A proline in a loop of Meteorin-like protein marks this binding site, with glutamates nearby and a leucine-bearing helix alongside.

Target sequence: MKATLNWAGVGDALQTSSAPCCPCSDAEVLLAVCTSDFVVRGSIQNVTHAPEQQESTIHLHVSRLYRQKSRVFRPAPEGGGWRGRVATLLECGVRPGRGEFLFTGHMHFGEARLGCAPRFKDFQRMYRDAEERGLNPCEMGTE

Starting minibinder: SQMIKFIKEMLPMLYKLYAYAKAGKTKEAEEVNKKLRAKKKKDLAEHLKAGLLGDLAIRLEIALYVPPKSAKSAKRMIRYLENLLKDAEAQQ

The predicted pose of the binder on its target:
């Protein structure tokens, strides 16, 4: 599994925990963009923890929906985007934070599980650079 | 290496796919694409399956799972694989 967490708020990168909680490299982010079941731009509304299941649930507000193969994200009742939930490991120590991220991941038995989630400005810069240098084999969103 | 050999075998097929797709020869392009997917499956099963060993391996993995579907995507994959080949050869 290529799931990692390199986010939330300033300085919330996971340190030397297990490999599933490590930040994604640029190549891993590109793989995630090209192959994930969902790819969205958004912010964290809240994080809830379920220690008995060893999971955390990240509650997302989505400002831009690039792809979803299942109905993970539904229009927000108040308008202005989408809402949805994605699961990750409790041990990754995900915390609420400010700013926007690219959230990617896969469906596992009907559950959306988080993959790579770089800060959106970092992703945008890397993606533009990859596009210019011919290092991006796929088109995001409408492709 | 097996990575370099695989890339060198895929590129001529992609050039042909691009040419047919650009010319609007959809059936011919689809036939090339079928052969390309069959080659990916064959080589994946025997020679290219590896864990994540580094940047080059991840970049190759993307090419295995992202099929080109149009002239535009074929052109992107050609450029991508040419750059990957250049980087792979530079590391020998």
């Amino acid at each position: 599994m290529k799931a990692t967490l390199n986010w939330a708020g300033v300085g919330d990168a996971l340190q030397t925990s297990s490999a599933p909680c490590c930040p994604c490299s640029d190549a891993e982010v590109l793989l995630a963009v090209c192959t994930s079941d969902f790819v969205v731009r958004g912010s964290i509304q809240n994080v809830t923890h379920a220690p008995e299941q060893q999971e955390s649930t990240i509650h997302l507000h989505v400002s831009r929906l690039y792809r979803q193969k299942s109905r993970v994200f539904r229009p927000a009742p108040e308008g202005g985007g989408w809402r949805g939930r994605v699961a990750t490991l409790l041990e990754c120590g995900v915390r609420p934070g400010r700013g926007e991220f690219l959230f990617t991941g896969h469906m596992h038995f009907g559950e959306a599980r988080l993959g790579c989630a770089p800060r959106f400005k970092d992703f945008q810069r890397m993606y533009r650079d990859a596009e210019e240098r011919g290092l991006n084999p796929c088109e995001m969103g409408t492709e | 290496s097996q990575m370099i050999k695989f890339i060198k075998e895929m590129l001529p097929m992609l050039y042909k796919l691009y040419a047919y797709a650009k010319a609007g020869k959809t059936k011919e392009a689809e036939e090339v694409n079928k052969k390309l997917r069959a080659k990916k499956k064959k080589d994946l099963a025997e020679h290219l399956k590896a864990g994540l060993l580094g940047d080059l391996a991840i970049r190759l993995e993307i090419a295995l799972y992202v099929p080109p579907k149009s002239a535009k995507s074929a052109k992107r994959m050609i450029r991508y694989l040419e750059n990957l080949l250049k980087d792979a050869e530079a590391q020998q």

All structures and binding effects here are computed rather than measured, and may be mistaken. The binder's helix 3 lies against the target helix around Leu31, while helix 4 follows the target loop around that proline, Pro137. Each variant is made from, and compared with, the baseline: the best design so far.

## Variant 1

Should I62L be considered a gain-of-binding variant?

Result: No, predicted binding is neutral. On binder helix 3, Ile62 rests against the target's Leu30, Leu31 and Pro137. Leucine, similarly sized and nonpolar, keeps these contacts and adds Cys34 without evident benefit. Isoleucine stays.

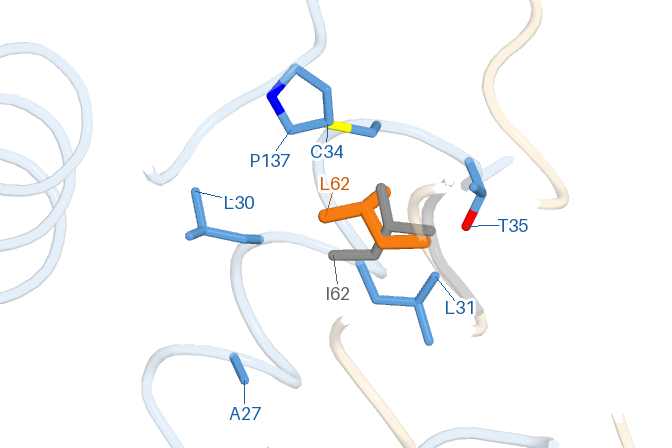
I62L, with the old side chain gray, the new one orange and target residues, including Leu30, Leu31 and Pro137, blue. Dashes in these pictures mark polar contacts in a single prediction; a bond that most other predictions lack is treated as absent in the text.

## Variant 2

With R76G, does the binder become less sticky?

Result: Yes, it is predicted to be far less sticky. From binder helix 4, Arg76 forms salt bridges with target Glu131 and Glu139 and hydrogen bonds to the backbone of Asn136 and Cys138. Glycine has no side chain to do this and may also loosen the helix. No reliable binding arrangement emerges.

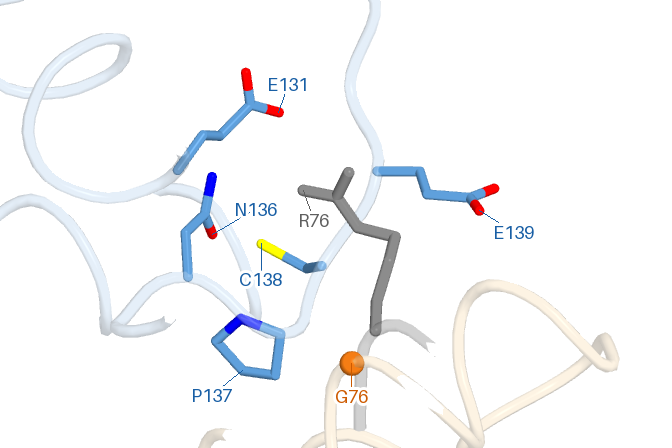
R76G beside target Glu131, Asn136 and Glu139.

## Variant 3

Could L52D/I62S/Y80L give the binder a tighter hold?

Result: No, the modelled hold is much looser. Binder Leu52, in a loop, has no steady contact, but Ile62 meets the target's leucines and Tyr80 covers its Leu135, Asn136 and Pro137. Losing nonpolar surface may hurt, though the variant cannot be placed confidently and the mutations' effects cannot be separated.

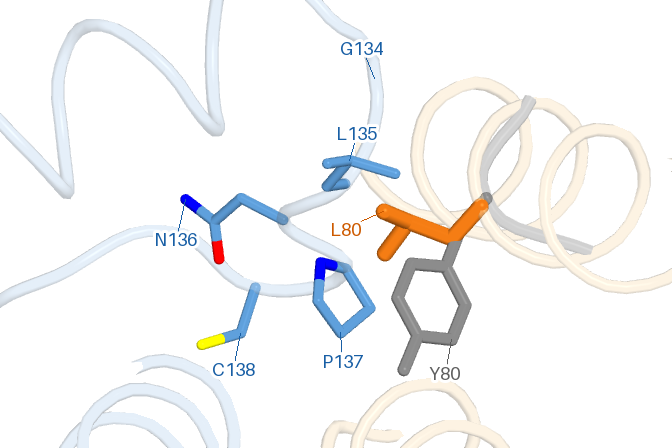
Y80L, overlaid on the baseline pose, near target Leu135 and Pro137.

## Variant 4

Does V66W/K72Y/N83W count as a gain of binding?

Result: No, a large loss is predicted. In the baseline, Val66 touches target Cys34, Lys72 pairs with target Glu139, and Asn83 hydrogen-bonds to the target backbone at Arg133 and Gly134. Aromatic replacements remove a charge and an amide and may crowd the interface. Their contacts remain uncertain.

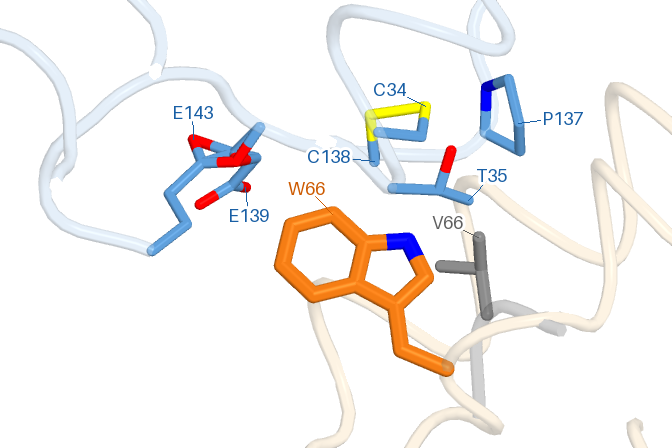
V66W, overlaid on the baseline pose, near target Cys34 and Thr35.

## Variant 5

Is the binder less sticky with K72R/R79Y/Y80V?

Result: Yes, much less, by prediction. Binder position 72 stays positive, but Arg79, which bonds to the backbone of target Glu132 and lies against Gly134, is replaced, as is the binder's Tyr80 ring. With no dependable pose, no single mutation can be blamed.

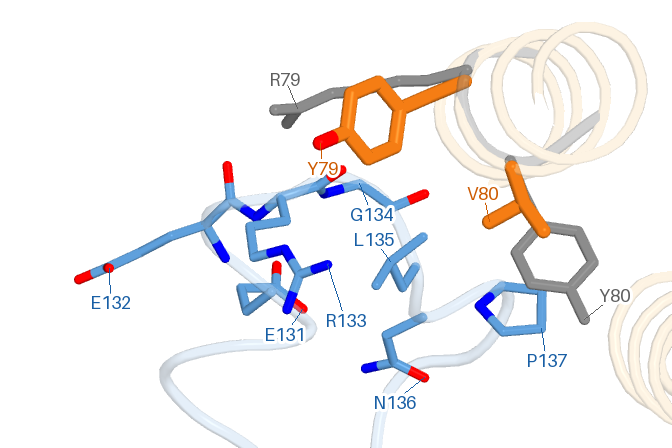
R79Y/Y80V, overlaid on the baseline pose, near target Glu132, Gly134 and Pro137.

## Variant 6

Might I62M/K72N/Y80Q tighten the hold?

Result: No, a far looser hold is expected. The binder gives up the charge facing target Glu139 and changes two side chains on target Pro137, leaving its placement unresolved. Losing the binder's Tyr80 again accompanies a large drop, suggesting that the ring matters without proving it.

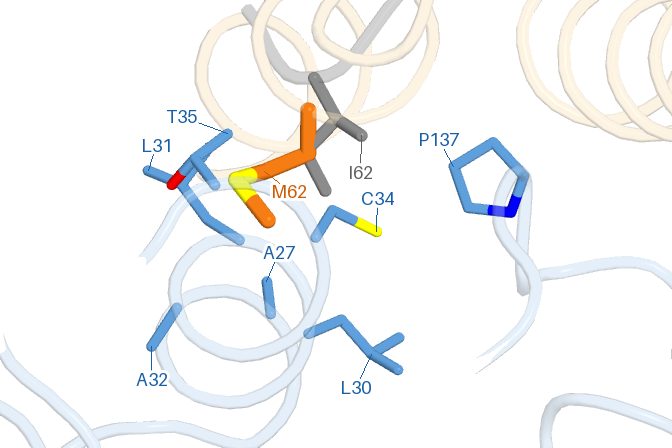
I62M, overlaid on the baseline pose, near target Leu30, Leu31 and Pro137.

## Variant 7

Is I58W a gain-of-binding mutation?

Result: No, computed binding falls sharply. Ile58, on binder helix 3, sits against target Ala27 and Glu28. Tryptophan yields no convincing complex, probably because its rings need more room than the facing helices allow.

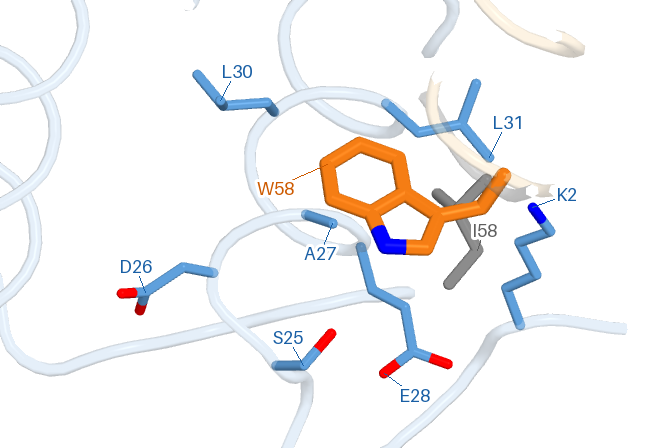
I58W, overlaid on the baseline pose, near target Ala27 and Glu28.

## Variant 8

Does I62A make the binder less sticky?

Result: No, it is predicted to become far stickier. Binder Ala62 leaves target Leu30 and Leu31 but keeps Pro137. Binder Arg76 now packs against target Pro137 and Cys138 instead of Glu139 and loses its Cys138 hydrogen bond, while binder Met77 leaves Pro137. A smaller side chain plausibly lets the helices seat better. I62A joins the baseline.

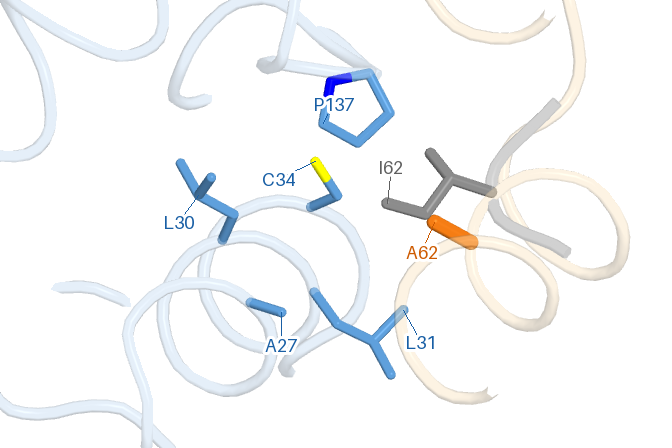
I62A beside target Leu30, Leu31 and Pro137.

## Variant 9

Could A62M strengthen the grip?

Result: No, the modelled grip is much weaker. Binder Met62 reaches target Leu30 and Leu31, but the binder's Ile58 and Glu61 both lose Leu31. Bulk here seems to prop the surfaces apart, so alanine stays.

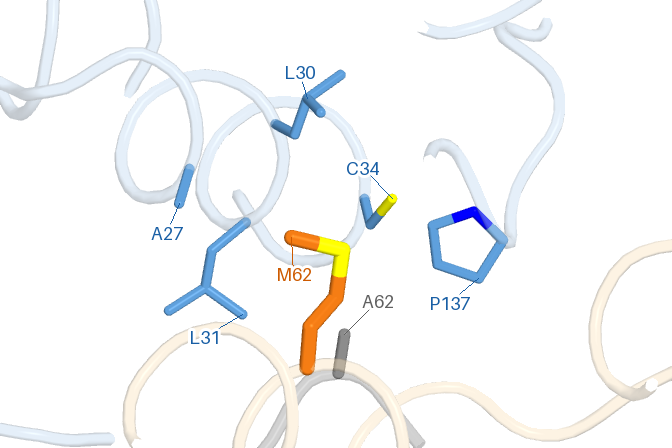
A62M beside target Leu30, Leu31 and Pro137.

## Variant 10

Should V66M be classed as a gain of binding?

Result: Yes, it gains predicted binding. Methionine in this binder loop rests on target Cys34, as valine does, and binder Ala62 picks up target Leu31. The flexible, nonpolar side chain may let helix 3 settle more snugly. V66M is carried forward.

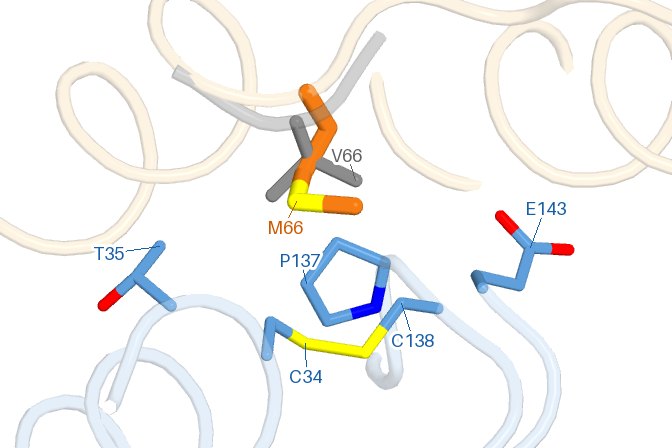
V66M beside target Cys34 and Thr35.

## Variant 11

With I58P/P67I/K72E, does stickiness fall?

Result: Yes, steeply in the prediction. Binder Glu72 loses the salt bridge to target Glu139 and may repel it. Binder Pro58 keeps target Ala27 and Glu28, loses Leu31 and could distort helix 3. Binder loop position 67 makes no steady contact either way. Each mutation's share is unknown.

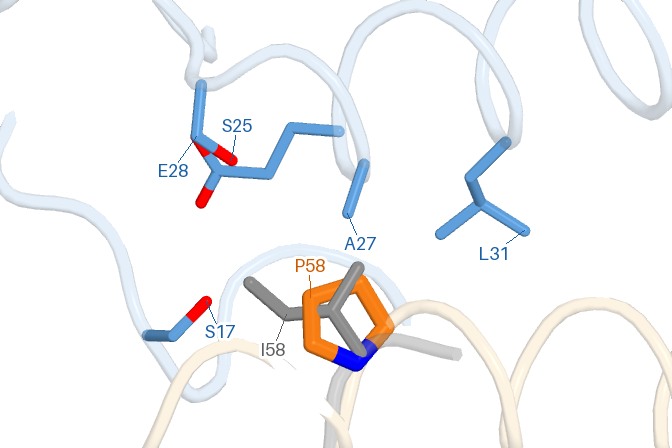
I58P beside target Ala27, Glu28 and Leu31.

## Variant 12

Can L53K give a tighter hold?

Result: No, the computed hold stays similar. Neither leucine nor lysine at this binder loop position steadily engages the target, and the baseline stands.

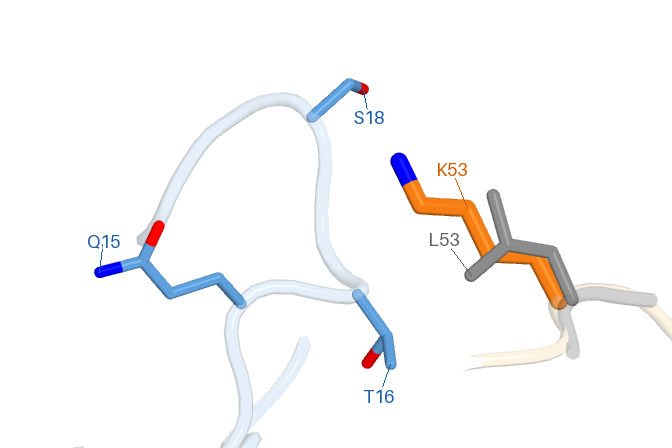
L53K near target Gln15, Thr16 and Ser18.

## Variant 13

Does L53V qualify as a gain-of-binding variant?

Result: No, it is predicted to be neutral. Valine only grazes target Thr16, apparently too lightly to matter, and is not kept.

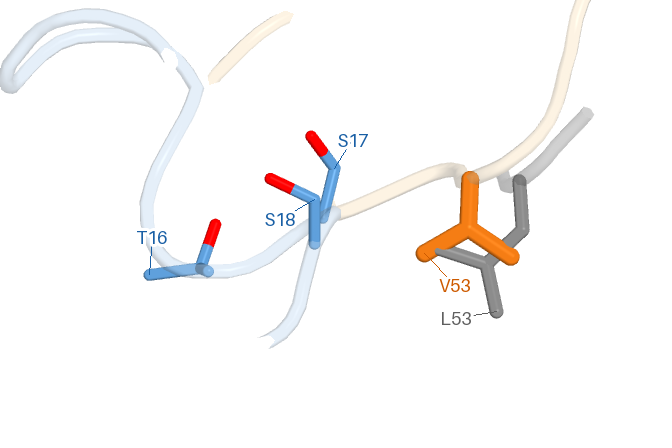
L53V near target Thr16, Ser17 and Ser18.

## Variant 14

Does D55M leave the binder less sticky?

Result: Yes, a large drop is expected. Asp55, on binder helix 3, just brushes target Ala27, and the methionine variant has no trustworthy pose. So faint a contact does not explain the loss.

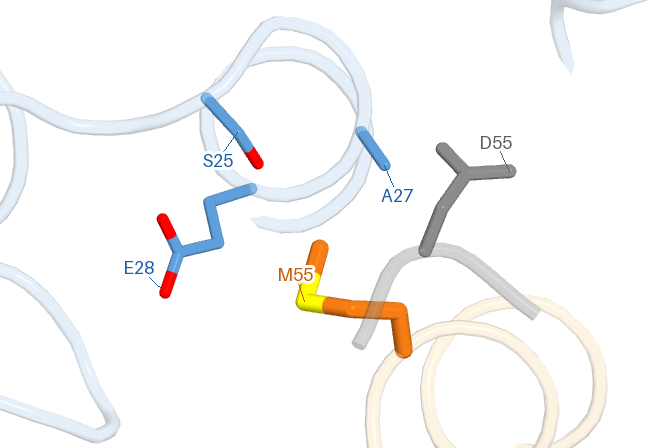
D55M, overlaid on the baseline pose, near target Ser25, Ala27 and Glu28.

## Variant 15

Could L53K/Y65L/M66V tighten the grip?

Result: Yes, the predicted grip is tighter. On binder helix 3, Leu65 takes over tyrosine's contact with target Thr35. Binder Val66 stays on target Cys34, and binder Lys53 has no steady partner. Earlier, L53K alone is neutral and methionine beats valine at 66, which hints at Y65L, but no variant isolates it and the contacts offer no explanation. All three mutations enter the baseline.

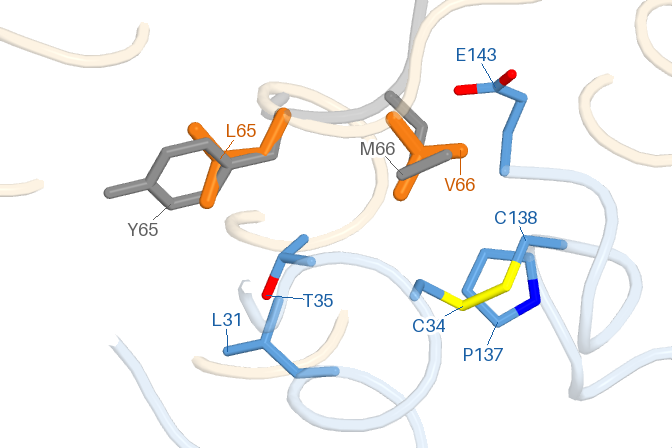
Y65L/M66V beside target Cys34 and Thr35.

## Variant 16

Should I58M/L65Q/K69H be considered a gain of binding?

Result: No, modelled binding drops greatly. Binder Met58 keeps target Ala27 and Glu28 but loses Leu31. Binder Gln65 brings a polar group to target Thr35, and His69, in the binder loop, loses lysine's faint contact with target Glu143. Poorer nonpolar packing is a possible cause, though the effects are entangled.

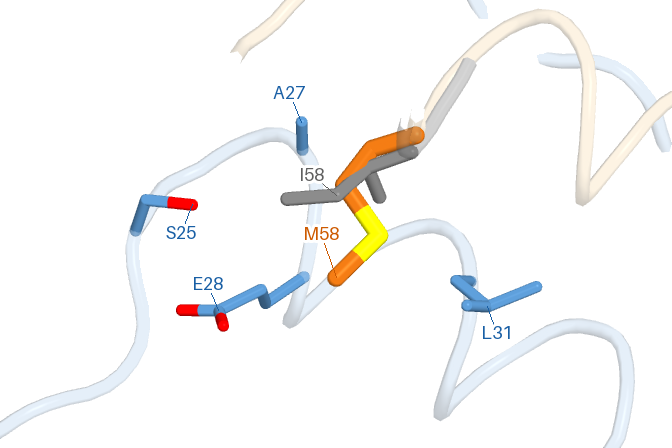
I58M beside target Ala27, Glu28 and Leu31.

## What the target wants

The best design is variant 15, predicted to bind far better than the start. It carries L53K/I62A/Y65L, with position 66 back to valine.

Final sequence: SQMIKFIKEMLPMLYKLYAYAKAGKTKEAEEVNKKLRAKKKKDLAEHLKAGLKGDLAIRLEAALLVPPKSAKSAKRMIRYLENLLKDAEAQQ

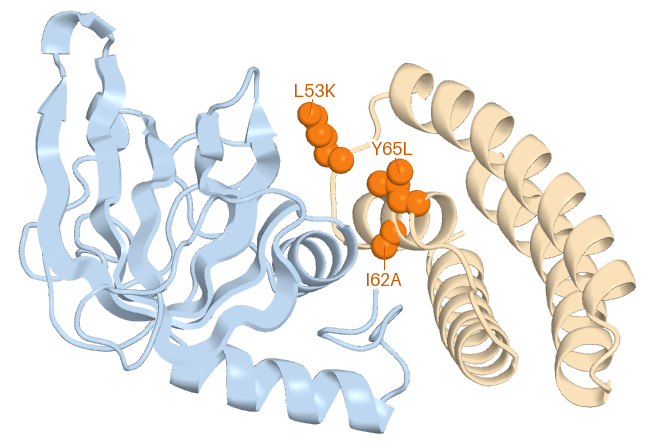
The final complex, with the target pale blue, the binder pale orange and side chains that differ from the start as orange spheres.

On binder helix 3, the predictions favor modest nonpolar side chains: Ile58 against target Ala27, Glu28 and Leu31, a small Ala62 against target Pro137, and probably Leu65 against target Thr35. Binder Glu61 also rests on target Leu31, while valine or methionine at binder position 66 covers target Cys34.

On helix 4, they favor positive charge, with Arg76 bridging target Glu131 and Glu139. Lys72, the Tyr80 ring and the hydrogen-bond donors Arg79 and Asn83 complete this face of the binder, though their support comes only from combined mutations.

Binder position 53 tolerates change. The predictions argue against bulk at 62, tryptophan at 58, methionine at 55 and removing Arg76, and less certainly against proline or methionine at 58 and negative charge at 72.